Engineer: The target is the MTTase N-terminal domain of the ribosomal protein uS12 methylthiotransferase RimO from Thermotoga maritima: MRVGIKVLGCPKNEADCEVLAGVLREGGHEIVFDVKDADVVVLDTCAFIEDAKRESIDEIFSFVDAKDQYGYKLVVKGCLVQRYYEELKKEIPEVDQWIGVADPEEIANAIENGTD

The starting minibinder is: GLAEMQSDLRIVVHLLARPVQYRRRKARARGGAGAKEAAELTRMLALAQRAAKVVSKMTREEVREAMELAKHFMDSPEARRRFEAIVRRKEGQ

Predicted starting complex, target first:
């Protein structure tokens, strides 16, 4: 797969996503930087403060709006998902996969298997 | 605590406003065939925005009830009516 990774909000998420990128490359996937090149877009969310939570929600909808134009699957992960999974899943059925907080290897496996 | 429960409700209300806006855009794109739906969605968006303004005035019990009703916000007119009743009580304070 060609995988685009988008990181919201914090240095810890950036570091974790670098590890995730390495794991995905080891699995035979390619990391891309433009959504037009991606088969899958992975959005890493932030929920540290209320403003970050709102920002993450707004970004999810931005990527949902762009799906039809670029044709990628949208995977949303991170602490926003961990906290609000039931609400997010119910209200945004356009997201292809929701992943909470997990180790990079677990995240890569979930992406490959299509499981939440 | 109460402050955290109020914060969670503000986030859920923010979350609900976005699919309402999205569905309203789709209904409007259908022109006259979608006009009644678009009008209903406009009222729903206004309710979500009103709710956001009064969350800080809600008791623990009111936040709990509002959170439960919010689960059915998009698909139950009765849940929306009960949700609005909470909002109206707090707007009067």
């Amino acid at each position: 797969m060609r995988v685009g990774i988008k990181v919201l909000g914090c240095p810890k998420n950036e570091a974790d996503c670098e590890v995730l990128a390495g794991v995905l490359r080891e699995g035979g996937h390619e990391i891309v930087f433009d959504v037009k090149d991606a088969d899958v877009v992975v959005l890493d969310t932030c929920a540290f403060i209320e403003d970050a939570k709102r920002e993450s929600i707004d970004e999810i909808f931005s990527f949902v709006d762009a799906k039809d134009q670029y044709g990628y699957k949208l995977v949303v992960k991170g602490c926003l998902v961990q906290r609000y999974y039931e609400e997010l899943k119910k209200e945004i059925p356009e997201v292809d996969q929701w992943i909470g907080v997990a180790d990079p290897e677990e995240i890569a496996n979930a992406i490959e298997n299509g499981t939440d | 605590g109460l402050a955290e429960m109020q914060s969670d409700l503000r986030i859920v209300v923010h979350l609900l406003a976005r699919p309402v806006q999205y569905r309203r855009r789709k209904a409007r794109a259908r022109g006259g065939a979608g006009a009644k739906e678009a009008a209903e969605l406009t009222r729903m968006l206004a309710l979500a925005q009103r709710a956001a303004k009064v969350v800080s005035k809600m008791t623990r019990e009111e936040v709990r009830e509002a959170m439960e009703l919010a689960k059915h916000f998009m698909d139950s007119p009765e849940a929306r009516r009960r949700f609005e009743a909470i909002v109206r009580r707090k707007e009067g304070q």

Analyst: The structures and binding effects discussed here are all computed, and none is measured.

Engineer: The first trial changes R to K at position 18 and P to I at position 19, in the binder's first helix. What happens?

Analyst: The pair is predicted to boost binding and becomes the reference. K18 keeps arginine's salt bridge to target D58 and contact with F61, and also reaches I57. I19 touches target F61, as proline does, and adds E91. Binder Y22 now rests against target F61 and V64. Removing proline may steady the helix, though this trial alone cannot separate the substitutions.

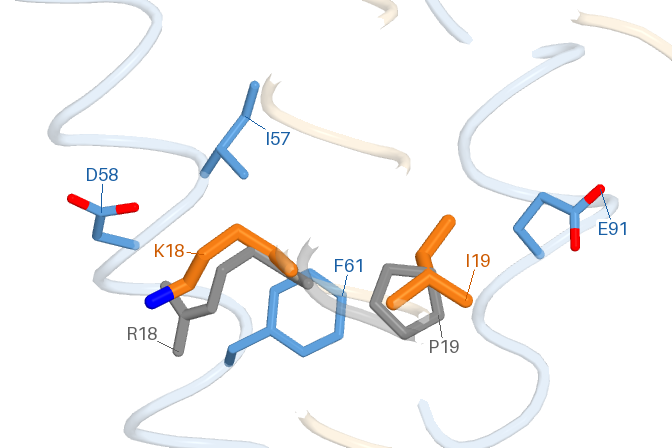
R to K at position 18 and P to I at position 19, with old side chains gray, new ones orange, and target I57, D58, F61 and E91 blue. These views use one predicted model apiece and draw its polar contacts as dashes; a bond that most other predictions lack is treated as absent in the text.

Engineer: What about K back to R at position 18?

Analyst: Predicted binding is about the same, so the reference keeps K18. Either side chain pairs with target D58 and lies against I57 and F61. That points to position 19 as the likely source of the earlier gain.

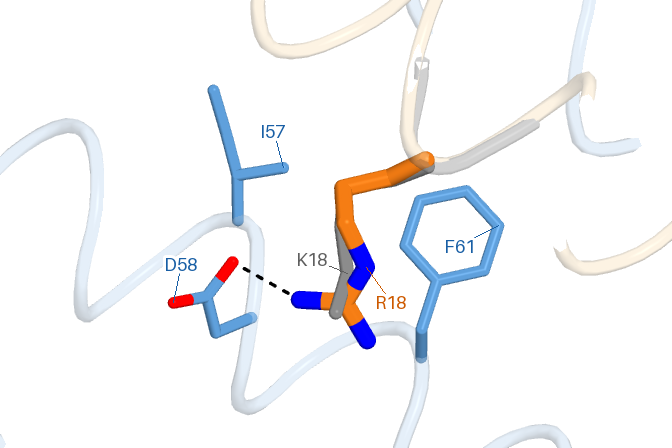
K to R at position 18, beside target I57, D58 and F61.

Engineer: And K to R at position 18 together with R to E at position 28, on the same helix?

Analyst: No real change in binding is predicted, and neither is kept. R18 reproduces lysine's contacts, while position 28 has no lasting contact with either charge. A salt bridge from binder K26 to target D68 disappears at no apparent cost.

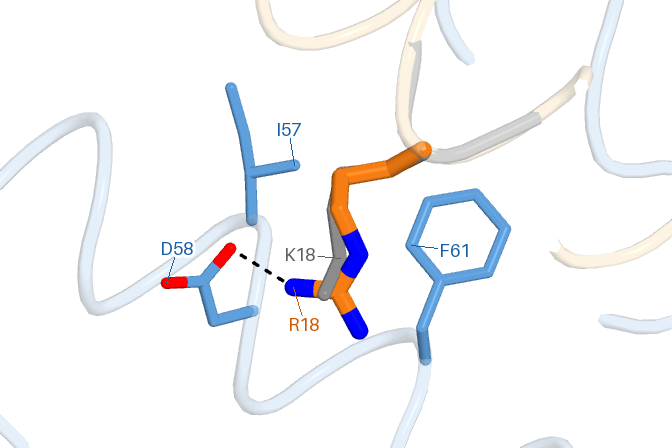
K to R at position 18, with target I57, D58 and F61.

Engineer: How does E to W at position 4, early in the first helix, fare?

Analyst: It is predicted to boost binding slightly and joins the reference. E4 forms a salt bridge with target R83, whereas W4 has no steady partner on the target. The contacts do not explain the gain.

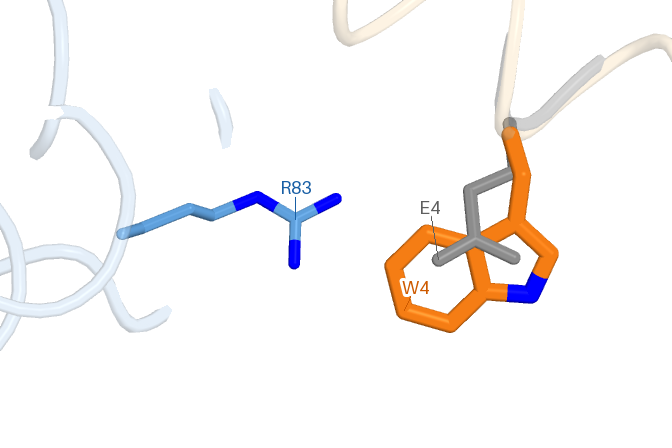
E to W at position 4, shown with target R83.

Engineer: What follows from R to N at position 10 with Y to V at position 22, both in the first helix?

Analyst: Together they are predicted to diminish binding greatly, so the reference stands. R10 lies against target E50 and pairs with its charge, but the shorter, neutral asparagine only grazes E50 and R54. Y22 spans target F61, V64, D65 and E94, while valine reaches only F61. Binder S7 and I11 also lose target E50. Either substitution could be responsible, and new polar contacts elsewhere evidently do not compensate.

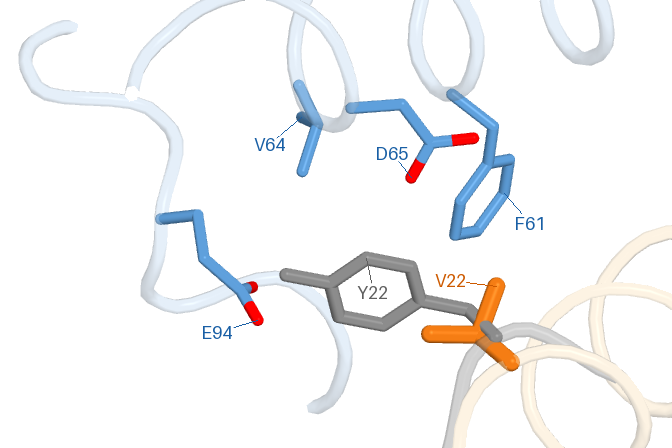
Y to V at position 22, with target F61, V64, D65 and E94.

Engineer: Suppose R to N at position 10 comes with H to W at position 14, one turn along?

Analyst: This too is predicted to diminish binding sharply, and both are dropped. N10 again gives up the salt bridge to target E50, and binder S7 loses its hydrogen bond there. W14 still lies against target R54 and I57 but lacks histidine's hydrogen bond to D58. The shared N10 is a suspect, although neither trial isolates it.

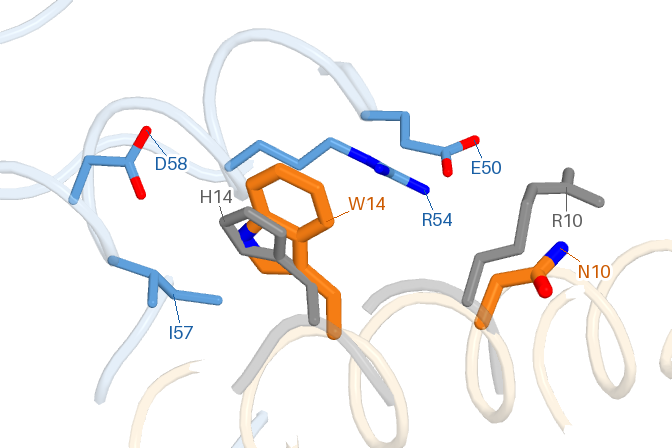
R to N at position 10 and H to W at position 14, with target E50, R54, I57 and D58.

Engineer: What does H to Y at position 14 do alone?

Analyst: A slight boost to binding is predicted, and Y14 enters the reference. Tyrosine preserves histidine's contacts with target R54 and I57 and its hydrogen bond to D58, while adding packing against D58. A larger ring that can still donate this bond seems to suit the site, even though binder R10 and K18 lose some packing.

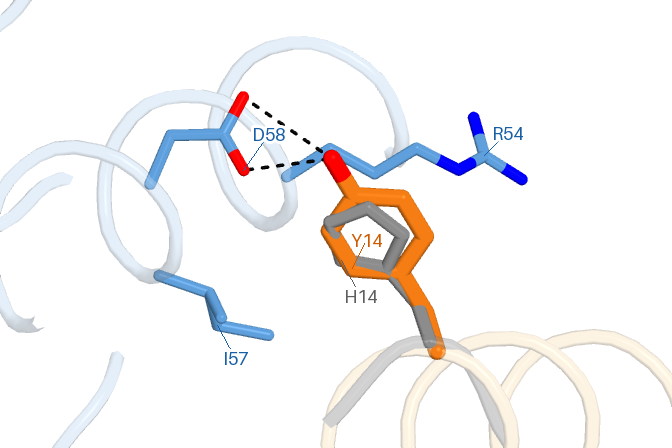
H to Y at position 14, beside target R54, I57 and D58.

Engineer: In the binder's third helix, what about R to E at position 64 and H to N at position 72?

Analyst: Binding is predicted to stay about level, so neither carries forward. Binder position 64 makes no steady contact either way. N72 hydrogen-bonds to target K90, which histidine only brushes. Elsewhere, binder D8 gains a salt bridge to target K53, but binder K26 loses its own, and binder D75 approaches the like charge of target E91. These effects may cancel.

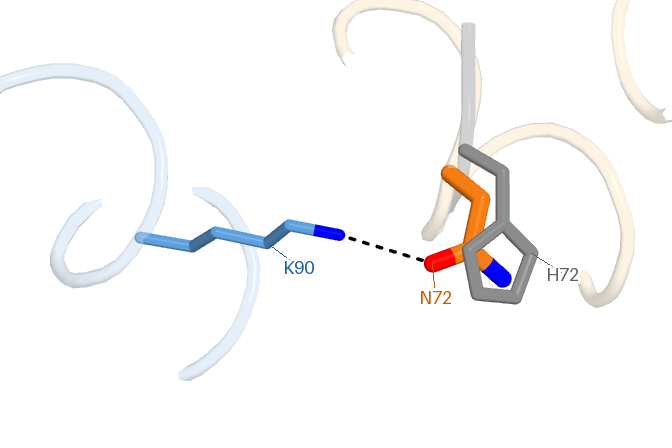
H to N at position 72, beside target K90.

Engineer: Back in the first helix, how do I to K at position 19 and K to N at position 26 compare?

Analyst: They are predicted to boost binding, giving a new reference. I19 touches target F61 and E91. Lysine lets go of F61 but lies along E91 and hydrogen-bonds to its backbone. N26 gives up the salt bridge to target D68, while binder L15 gains contact with target E91 and I92, and binder D8 with target Y84. Lysine's long stem and polar tip may suit this acidic edge, but the credit belongs to the pair.

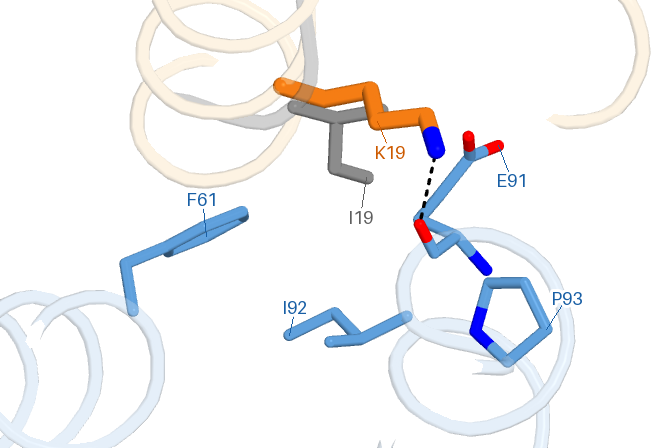
I to K at position 19, with target F61, E91, I92 and P93.

Engineer: What is the effect of D to Y at position 8, in the first helix?

Analyst: It is predicted to diminish binding greatly and is not kept. D8 forms a salt bridge with target R83 and a hydrogen bond with Y84. Tyrosine still touches Y84 and hydrogen-bonds to target E87, but loses both original bonds. Binder D75 also loses its salt bridge to target K90. Extra bulk appears to be a poor exchange for a well-placed carboxylate.

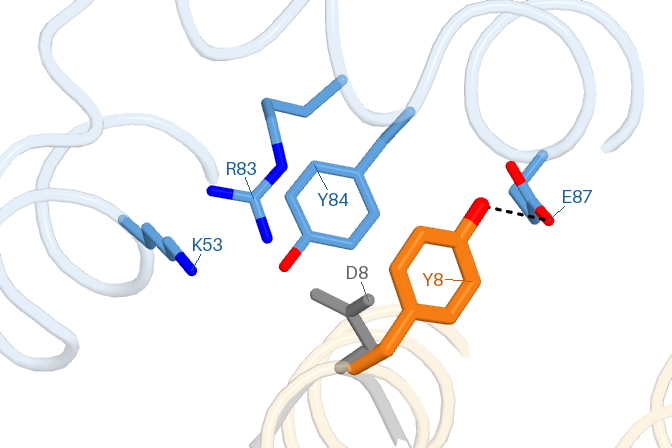
D to Y at position 8, with target K53, R83, Y84 and E87.

Engineer: And I to N at position 11 in that helix, with M to H at position 74 in a loop?

Analyst: The combination is predicted to diminish binding severely, so the reference is unchanged. I11 nestles among target E50, K53 and Y84. Asparagine hydrogen-bonds to E50 and Y84 but packs only against Y84, and binder S7 and R10 lose their bonds to E50. H74 hydrogen-bonds to target E91, which methionine scarcely reaches. Lost nonpolar packing at position 11 is a plausible cause, though H74 cannot be excluded.

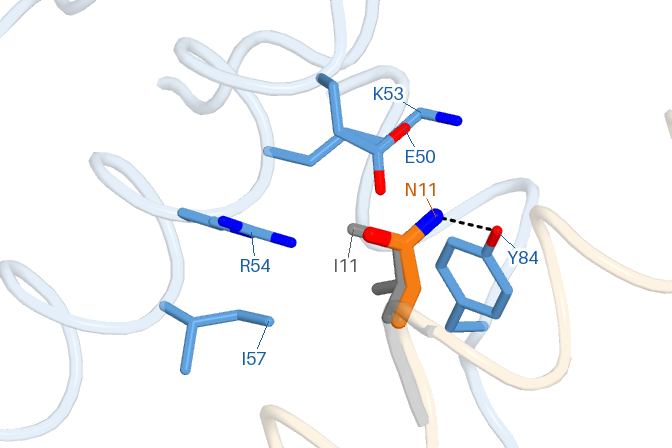
I to N at position 11, with target E50, K53, R54, I57 and Y84.

Engineer: What happens with Y to Q at position 22?

Analyst: Predicted binding hardly moves, and Y22 stays. Glutamine keeps tyrosine's contact with target F61, loses V64 and hydrogen-bonds to E94. Binder K19 gains contact with target F61 and a salt bridge to E94. An aromatic ring therefore seems dispensable here, perhaps because these contacts replace it.

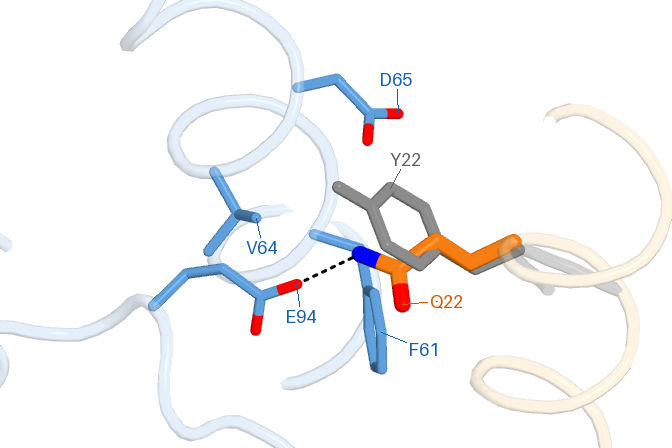
Y to Q at position 22, with target F61, V64, D65 and E94.

Engineer: How does K to R at position 18 behave in the current reference?

Analyst: It is again predicted to leave binding essentially unchanged, so K18 remains. Both residues form the salt bridge with target D58 and touch I57 and F61. Arginine's extra packing against D58 brings no evident benefit.

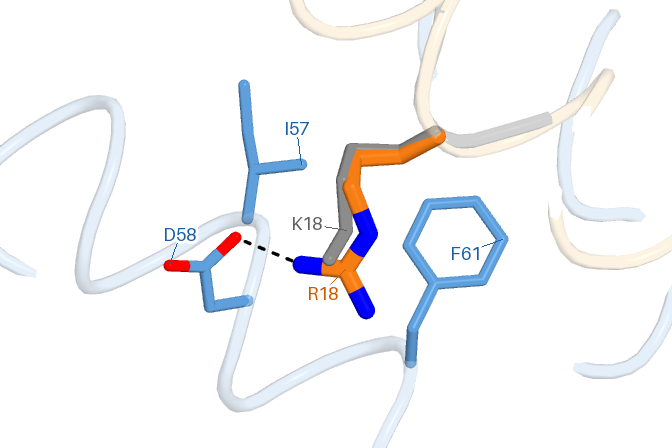
K to R at position 18, near target I57, D58 and F61.

Engineer: And D to R at position 8?

Analyst: Reversing that charge is predicted to diminish binding greatly, and D8 is retained. Aspartate's salt bridge to target R83 and hydrogen bond to Y84 give way to a bond with the R83 backbone and a salt bridge to E87. Binder S7, R10 and I11 all lose target E50. As with tyrosine, reaching E87 does not appear to replace what the short acidic side chain provides.

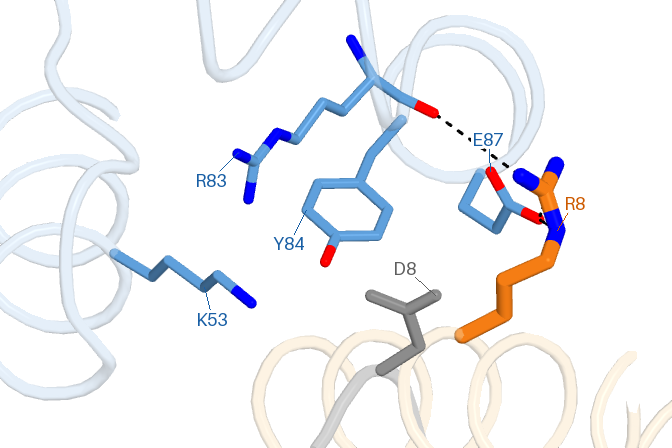
D to R at position 8, with target K53, R83, Y84 and E87.

Engineer: Which design is best overall?

Analyst: It is the reference from the ninth trial: GLAWMQSDLRIVVYLLAKKVQYRRRNARARGGAGAKEAAELTRMLALAQRAAKVVSKMTREEVREAMELAKHFMDSPEARRRFEAIVRRKEGQ

It differs from the start by W4, Y14, K18, K19 and N26. Together these are predicted to boost binding greatly, and the interface is modelled with confidence.

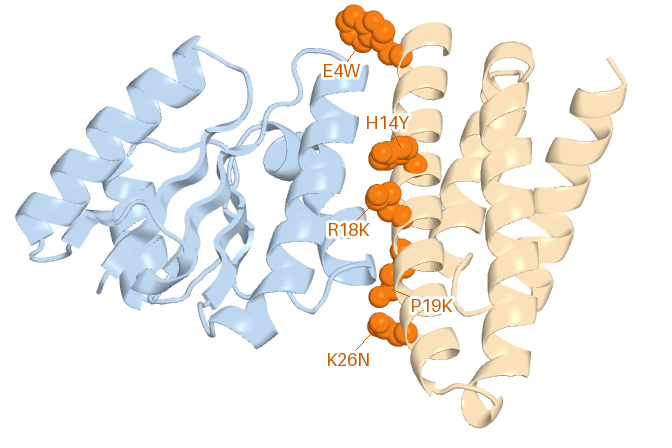
The final complex, with the target pale blue, the binder pale orange and side chains that differ from the start as orange spheres.

Engineer: What does this target want from a binder?

Analyst: The predictions favor one main helix with a nonpolar center and matched charges around it. Binder I11 sits against target E50, K53 and Y84, and binder L15, never varied, covers a patch including target I57, F61, L88 and I92.

The clearest preference is for a short acid at binder position 8, facing target R83 and Y84. Position 14 slightly favors tyrosine, which both packs and donates a hydrogen bond to target D58. Position 18 accepts either long basic residue, position 19 appears to prefer isoleucine or lysine to proline, and position 22 takes tyrosine or glutamine against target F61. Charges at binder positions 4, 26, 28 and 64 seem to matter little.

The predictions also favor keeping binder S7, R10 and I11 around target E50, since every large setback loses at least one of those contacts. They argue against tyrosine or arginine at position 8 and, less certainly because the evidence comes from paired substitutions, against asparagine at 10 or 11, tryptophan at 14, valine at 22 and histidine at 74.